# Shaping a minibinder against HrtA

A phenylalanine in a loop of HrtA, a putative hemin import ATP-binding protein, is the landmark of this site: several helices of the starting 92-residue minibinder gather around it. All structures and binding changes here come from computation, and none has been observed in an experiment.

Target sequence: MSIIELKGVTKEYGQGHTLVQALKPTDFRLEAGQFVAIIGPSGSGKTTLLTLLGHLQTPSKGQILLHGKDTSQLKEKERAALRFNDFGFILQASNLIPFLKIEDQFQLIDRLSKKERTDLDSLIELLDLKGTLKQYPKELSGGERQRAAIARALYNSPDIILADEPTASLDTERAKRVVHLLKEVTQKFHKSVVMITHDTRLLDEVDKVYEMQDGVLTQVR

Starting binder: MTPEEFLRENYSEEIAENIISVLDKLEKGEKITKTDVLILSVQALVSVFEKFEDAKKFFLNDVEEDSLLVLYDILVFPIDPSSEYAKAFYNN

Co-folded model of the target and the binder:
């Protein structure tokens, strides 16, 4: 059974002569426990697809089913709850809350979460964050900020992880460890991952590969 | 003191640049969107929480749960107003 499904989903921006169809009619299925990668050129529609999957925006046409239920008619408050509870986001920018120490990023989640969190000490060790906990995001390197954002994305134990170039700020060894972690999360906890990446060296552990070109999504492995 | 100098003195570099960008649109006679206004407001709020420990502690400990979820969501996704994620978040 699909954990998330797109049925004939489109996304359009602008009007009249400025109309851009960023995503042409798209069917997509993500099964529980799958690790999926999306590749393709900049501006092809990859980020648009990720924002639709993550309920950051609504489709222009078509349906999005989450756990088999149509979410296309949900109001913004309901979508915000889904983003917090059902998804982990690893975005291009870390988007850590700038006025909170790294340790306080997790304390904030503890206030909001109604479910069991991933073990924080394990995340901190795996992602080499011990030295960062008392620091604010602006005091961290770009790589440290990205690793902290990955830990945050995993902390609330989401069913679906959406990652946009999650290893771009990491050296090759750390990048491979993050991808392996995401693969382990899919296998051991039956979680799903969608990862946008341009680095084809990272695709070995991925279950399916899609290519986005000019708003058209095609499975290519 | 110029408006730019005032903003840089009273806000972090990142926040000041975002505010200056919106003000520059105003000076050039460019249309200001609701998204521009919301982004400016969020950036000013971030500056308050950065400056005042009592406000930060209130945010962490005392904001009621439904309001905290809304604040978390708008702080995580639109913090960089130039990003596709901020644009998606505010532009439908």
């Amino acid at each position: 059974m699909s954990i998330i499904e797109l049925k004939g989903v489109t996304k359009e921006y602008g009007q009249g002569h400025t109309l851009v169809q960023a995503l042409k009619p798209t069917d997509f299925r993500l099964e529980a426990g799958q690790f999926v990668a999306i590749i393709g050129p900049s501006g092809s529609g990859k980020t648009t697809l990720l924002t639709l999957l993550g309920h950051l925006q609504t489709p222009s046409k078509g349906q999005i089913l989450l756990h088999g239920k149509d979410t296309s008619q949900l109001k913004e408050k309901e979508r915000a709850a889904l983003r917090f509870n059902d998804f982990g986001f690893i975005l291009q920018a870390s988007n850590l809350i700038p006025f909170l120490k790294i340790e306080d990023q997790f304390q904030l989640i503890d206030r909001l979460s109604k479910k069991e969190r991933t073990d924080l000490d394990s995340l901190i060790e795996l992602l080499d964050l011990k030295g960062t906990l008392k620091q604010y995001p602006k005091e961290l390197s770009g790589g440290e900020r990205q690793r902290a954002a990955i830990a945050r994305a995993l902390y609330n134990s989401p069913d679906i992880i959406l990652a946009d170039e999650p290893t771009a700020s990491l050296d090759t060894e750390r990048a491979k460890r993050v991808v392996h972690l995401l693969k382990e999360v899919t296998q051991k906890f039956h979680k799903s991952v969608v990862m946008i990446t341009h680095d084809t060296r990272l695709l070995d552990e991925v279950d399916k590969v899609y290519e986005m070109q000019d708003g058209v999504l095609t499975q290519v492995r | 003191m110029t408006p730019e100098e005032f903003l840089r003195e009273n806000y972090s570099e990142e926040i000041a640049e975002n505010i200056i960008s919106v003000l520059d649109k105003l000076e050039k006679g460019e249309k200001i969107t609701k998204t521009d206004v919301l982004i400016l407001s969020v950036q000013a709020l971030v500056s308050v929480f950065e400056k005042f420990e009592d406000a930060k502690k209130f945010f962490l400990n005392d904001v009621e749960e439904d309001s905290l979820l809304v604040l978390y969501d708008i702080l995580v996704f639109p913090i960089d107003p130039s990003s596709e994620y901020a644009k998606a978040f505010y532009n439908n």

That phenylalanine is target F99. Each step mutates the working design, meaning the best binder so far, and is judged against it. Mutated positions always belong to the binder.

## The F99 loop and the surrounding surface

Step 1. Say the binder gets F to H at position 49 and L to P at position 68. Gain, loss, or no real change in binding?

Result: A large predicted loss. Binder F49 rests on target F99, and binder L68 lies against target L108, R111 and L112. The variant cannot be placed reliably. Proline probably disturbs helix 5, though the more polar histidine may also suit F99 poorly. Neither mutation is kept.

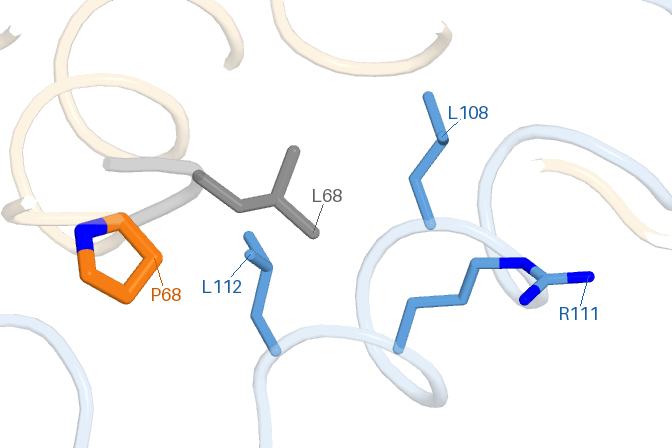
L to P at position 68 beside target L108, R111 and L112, with the old side chain gray, the new one orange and target residues blue. Here and below, any dashes link polar atoms that lie close in one sampled model; only those that persist from model to model count as bonds in the text.

Step 2. Do F to D at position 77 and Y to F at position 85 improve, impair or maintain binding?

Result: They likely impair it. Binder F77 sits among target L56, R83, F89 and L91, whereas aspartate only grazes the leucines. Binder Y85 touches target T47, T51, L56 and L91 and hydrogen-bonds to D164; phenylalanine holds no lasting contact, and the binder shifts. Either a charge in a greasy pocket or the missing hydroxyl could be responsible. The working design stands.

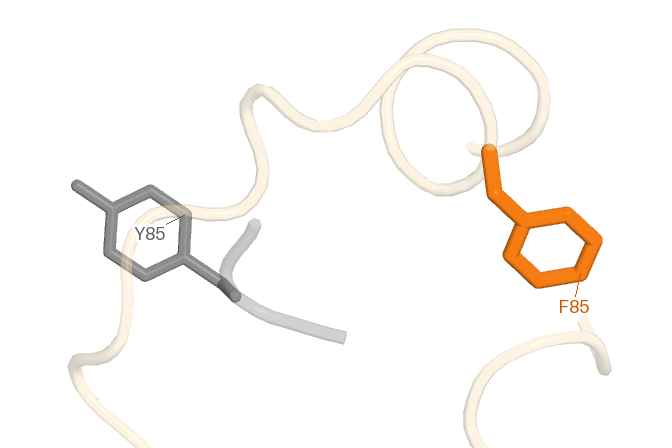
Y to F at position 85, with the old binder laid onto the new pose and no target residue near enough to draw.

Step 3. What happens to binding with S to N at position 67 and P to A at position 78?

Result: It likely goes up, and this becomes the working design. Neither position touches the target steadily, before or after. Elsewhere, binder N92 gains a hydrogen bond to the backbone of target L56. Removing proline may let the loop settle differently, but the mutations cannot be credited separately.

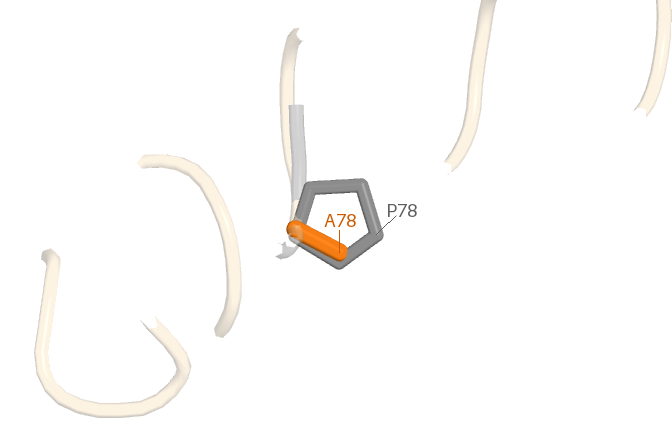
P to A at position 78, with no target residue near enough to draw.

Step 4. Do L to V at position 60 and Y to K at position 72 make the binder less effective?

Result: Yes, far less effective in the prediction, so both are dropped. Binder L60 meets target D104, Q107 and L108, while binder Y72 nestles among target F84, I97, L108, I109 and L112. No dependable pose emerges for the variant. Lysine would bring charge into a hydrophobic patch, and valine has less reach than leucine.

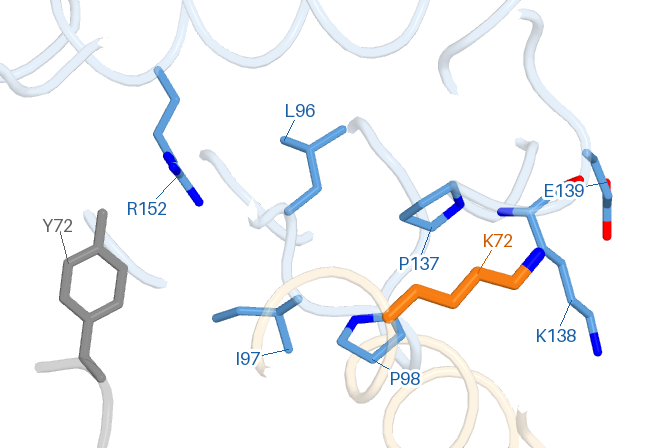
Y to K at position 72, laid onto the earlier pose, with target L96, I97, P98, P137, K138, E139 and R152.

Step 5. Which binds more tightly, the working design or a variant with V to L at position 76 and E to D at position 84?

Result: Neither; they are predicted to be about equal, and the working design stays. Binder residue 76 trades target R152 for target F89 while keeping its backbone hydrogen bond to N95. The shorter acid at binder position 84 still touches target T47. Both mutations preserve side-chain character, which may explain the tolerance.

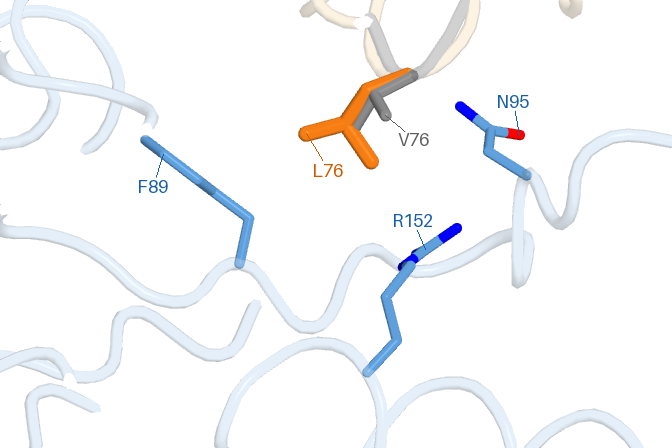
V to L at position 76 with target F89, N95 and R152.

## Binder helix 4 and its partners

Step 6. Say the binder gets V to S at position 46 and K to N at position 56. Gain, loss, or no real change?

Result: A predicted loss. Binder V46 and K56 both lean on target F99, and K56 hydrogen-bonds to target Y136. Serine only brushes target P98 and F99, while asparagine bonds to target D104 instead. Binder N92 also loses its hydrogen bond. Thinner nonpolar cover over F99 is a plausible cause, and the pair is set aside.

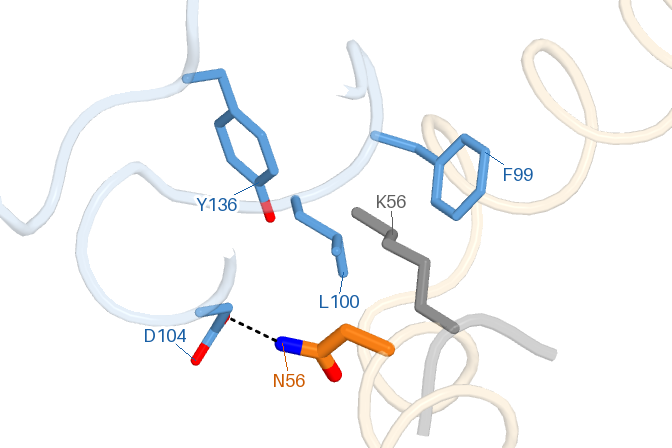
K to N at position 56 with target F99, L100, D104 and Y136.

Step 7. Do K to L at position 56 and L to R at position 68 improve, impair or maintain binding?

Result: They likely impair it greatly. The new leucine touches target R111 in place of F99 and Y136. The arginine retains only target L112, and its charge may sit badly near R111. Binder F59 also leaves target F99 and L100. New contacts, including binder L45 on F99, apparently fail to compensate. Neither mutation is kept.

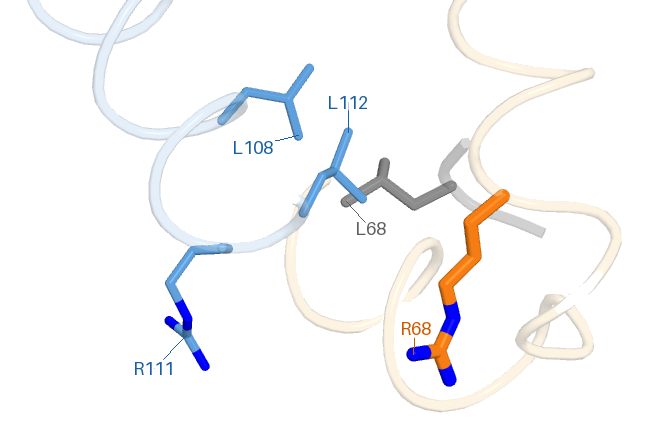
L to R at position 68 with target L108, R111 and L112.

Step 8. What happens to binding with F to R at position 59 and N to D at position 61?

Result: It likely falls sharply, and the working design stays. Binder F59 lies across target F99, L100 and L108, and binder N61 hydrogen-bonds to target Q107. The variant's placement is uncertain. Arginine seems a poor match for that oily surface, although the new aspartate may contribute.

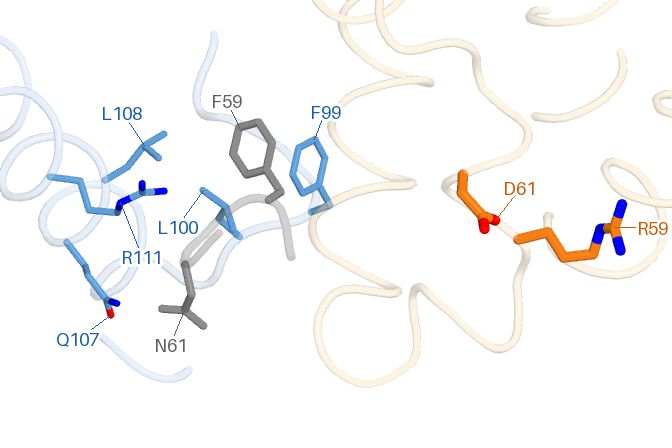
F to R at position 59 and N to D at position 61, laid onto the earlier pose, with target F99, L100, Q107, L108 and R111.

Step 9. Do N to I at position 61 and F to I at position 89 make the binder less effective?

Result: Yes, predicted binding is much weaker. Binder I61 cannot make the side-chain hydrogen bond to target Q107. Binder I89 keeps target L56 but loses R83, against which a flat ring may fit better. Target F99 also changes partners, from binder F49, E50 and K56 to Y11, I15 and V42, suggesting a wider rearrangement. Both mutations are dropped.

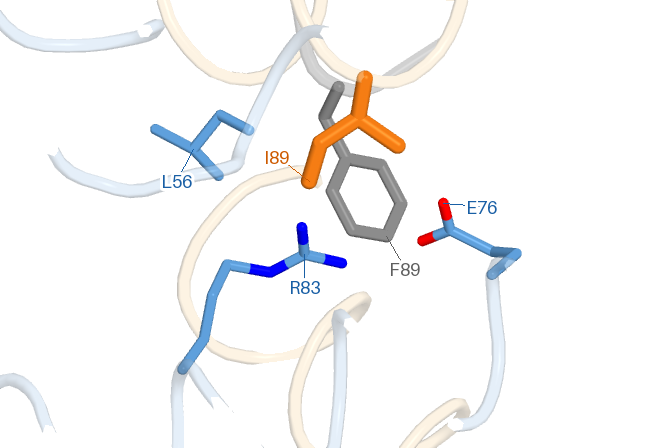
F to I at position 89 with target L56, E76 and R83.

Step 10. Which binds more tightly, the working design or a variant with K to L at position 56 and F to R at position 77?

Result: The working design, by a wide predicted margin, so it stays. The variant finds no trustworthy pose. Leucine cannot reproduce the lysine's hydrogen bond to target Y136, and arginine puts charge where binder F77 meets target L56, F89 and L91. This echoes steps 7 and 2 without isolating either mutation.

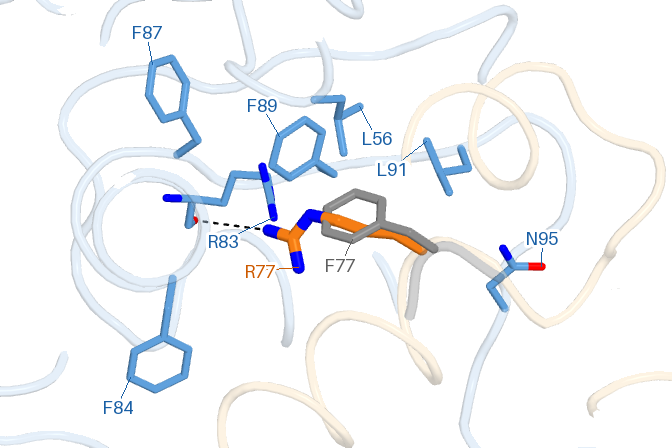
F to R at position 77 with target L56, R83, F84, F87, F89, L91 and N95.

Step 11. Say the binder gets F to Y at position 59 and L to K at position 75. Gain, loss, or no real change?

Result: A large predicted loss. The tyrosine keeps target F99 and L108, exchanges L100 for I97, and adds a backbone hydrogen bond to R111. Binder L75 covers target I97 and F99; lysine loses F99 and comes near target R152. Charge repulsion is a plausible cause, though the added hydroxyl may also cost something. The pair is discarded.

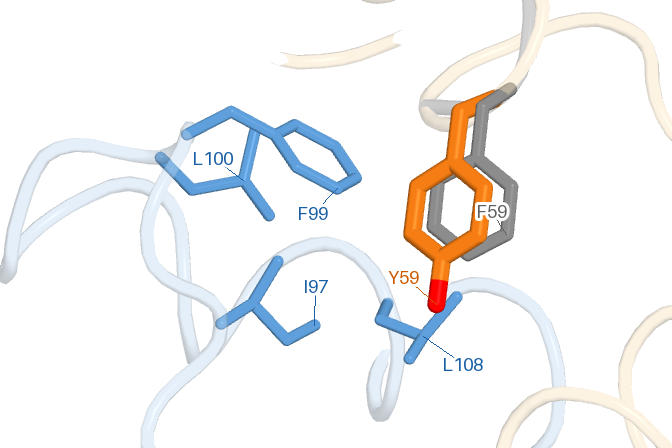
F to Y at position 59 with target I97, F99, L100 and L108.

## Charged residues and the rim

Step 12. Do D to W at position 66 and P to S at position 81 improve, impair or maintain binding?

Result: They likely improve it greatly, and both join the working design. Binder D66 gives up a salt bridge to target K77, and neither W66 nor residue 81, old or new, holds a lasting contact. Binder K34 gains a salt bridge to target E76, yet binder K31 approaches the like-charged K77 and some packing disappears, including binder V46 on target F99. These contacts do not account for so large a gain.

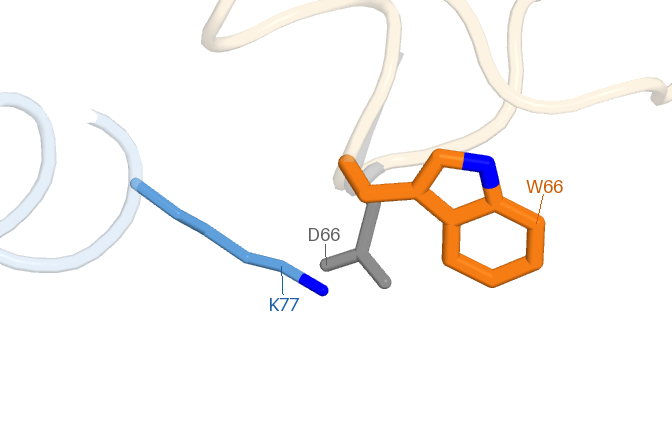
D to W at position 66 with target K77.

Step 13. What happens to binding with L to I at position 69 and N to Y at position 92?

Result: It likely goes down. Binder L69 spans target A80, F84 and L112, while isoleucine reaches only L112. Binder N92 touches target Q57 and hydrogen-bonds to E76 and the L56 backbone, all of which tyrosine loses. Altered branching and lost polar bonds could each matter. Neither mutation is kept.

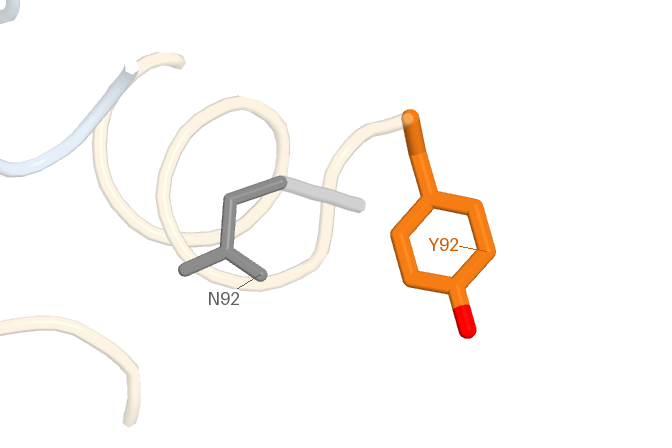
N to Y at position 92, with the old binder laid onto the new pose and no target residue near enough to draw.

Step 14. Do N to D at position 67 and D to Q at position 73 make the binder less effective?

Result: Yes, far less effective as modelled. Binder D73 forms a salt bridge with target R83, despite lying near the acidic E76. Glutamine instead touches and hydrogen-bonds to target R83 and A80, and binder K34 loses its bridge to E76. Position 67 makes no stable contact either way. Neutral bonds may be poor substitutes for charge pairs here. The working design stands.

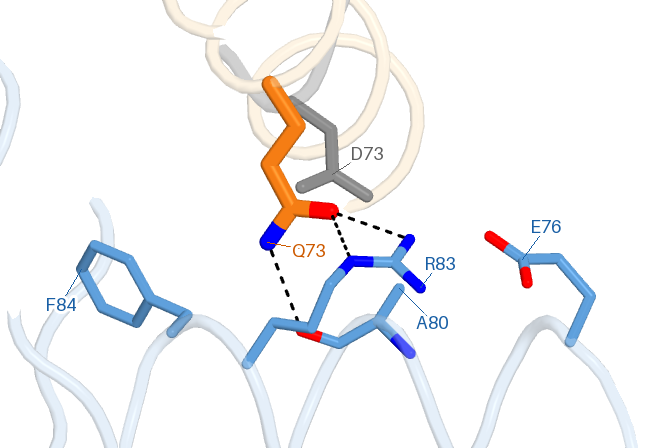
D to Q at position 73 with target E76, A80, R83 and F84.

Step 15. Which binds more tightly, the working design or a variant with S to K at position 21 and D to Q at position 73?

Result: The working design is predicted to, and it stays. Position 21 has no lasting contact before or after, and glutamine again replaces the salt bridge to target R83 with neutral contacts. The repeated loss points toward the mutation at 73, while its smaller size here suggests that the accompanying mutation matters too.

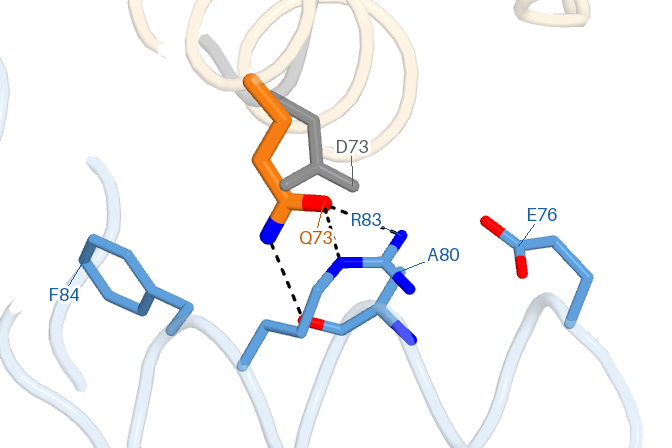
D to Q at position 73 beside target E76, A80, R83 and F84.

Step 16. Say the binder gets E to D at position 50 and E to R at position 84. Gain, loss, or no real change?

Result: No real change is predicted, so neither is adopted. Binder D50 still touches target F99, and binder R84 keeps the glutamate's packing and hydrogen bond with target T47. Threonine's hydroxyl can donate or accept a hydrogen bond, which may explain why either charge serves.

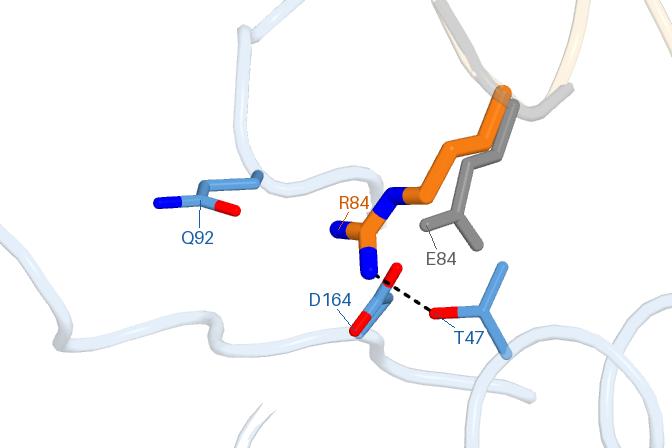
E to R at position 84 with target T47, Q92 and D164.

Step 17. Do L to V at position 60 and E to N at position 65 improve, impair or maintain binding?

Result: They likely impair it greatly and are dropped. Binder L60 contacts target L100 and D104, with a backbone hydrogen bond to R111, and binder E65 forms a salt bridge with target K114. As in step 4, a variant with V60 has no reliable pose. Valine's weaker helix preference may matter, as may the lost charge.

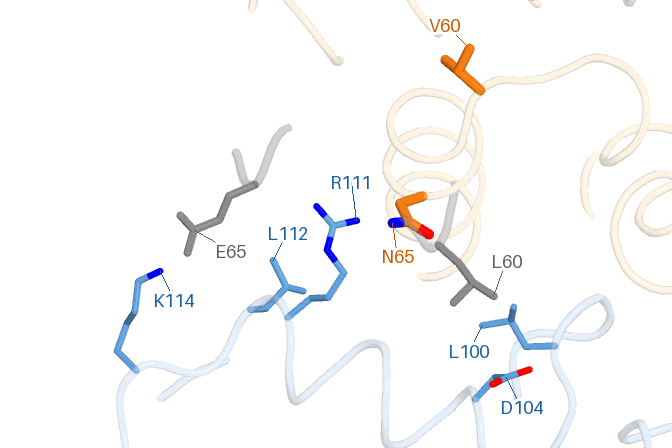
L to V at position 60 and E to N at position 65, laid onto the earlier pose, with target L100, D104, R111, L112 and K114.

## The whole interface

The best design comes from step 12 and carries D to W at position 66, S to N at position 67, P to A at position 78 and P to S at position 81. Its interface is confidently modelled, and its predicted binding is far better than the starting binder's.

Final binder: MTPEEFLRENYSEEIAENIISVLDKLEKGEKITKTDVLILSVQALVSVFEKFEDAKKFFLNDVEEWNLLVLYDILVFAIDSSSEYAKAFYNN

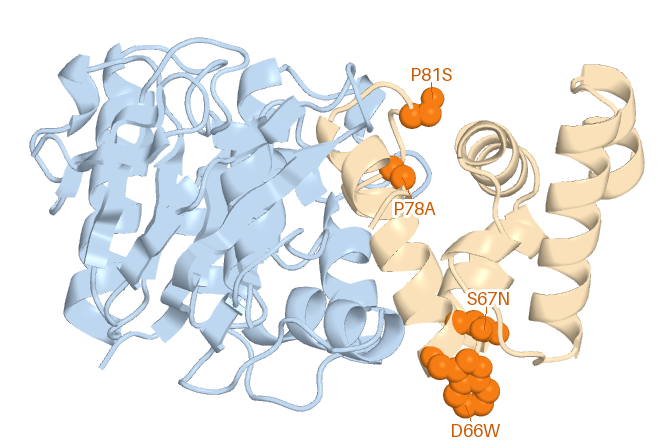
The final complex, with the target pale blue, the binder pale orange and side chains that differ from the start as orange spheres.

Because mutations come in pairs, advice on single positions is inferred. The predictions favor aromatic or leucine side chains at binder F49, F59 and L75 around target F99, at binder L60, L68, L69 and Y72 along the target's helices, and at binder F77, Y85 and F89 near target L56 and R83.

They also favor polar partners: binder K56 for target Y136, an acidic E65 for target K114, an acidic D73 for target R83, the Y85 hydroxyl for target D164, and N92 for the target's L56 backbone. Binder positions 50 and 76 tolerate conservative changes, and 84 accepts either charge. The predictions disfavor charge in the hydrophobic patches, proline within helix 5, and beta-branched replacements for binder L60 or L69. They favor keeping that core intact and varying nearby positions that make little direct contact.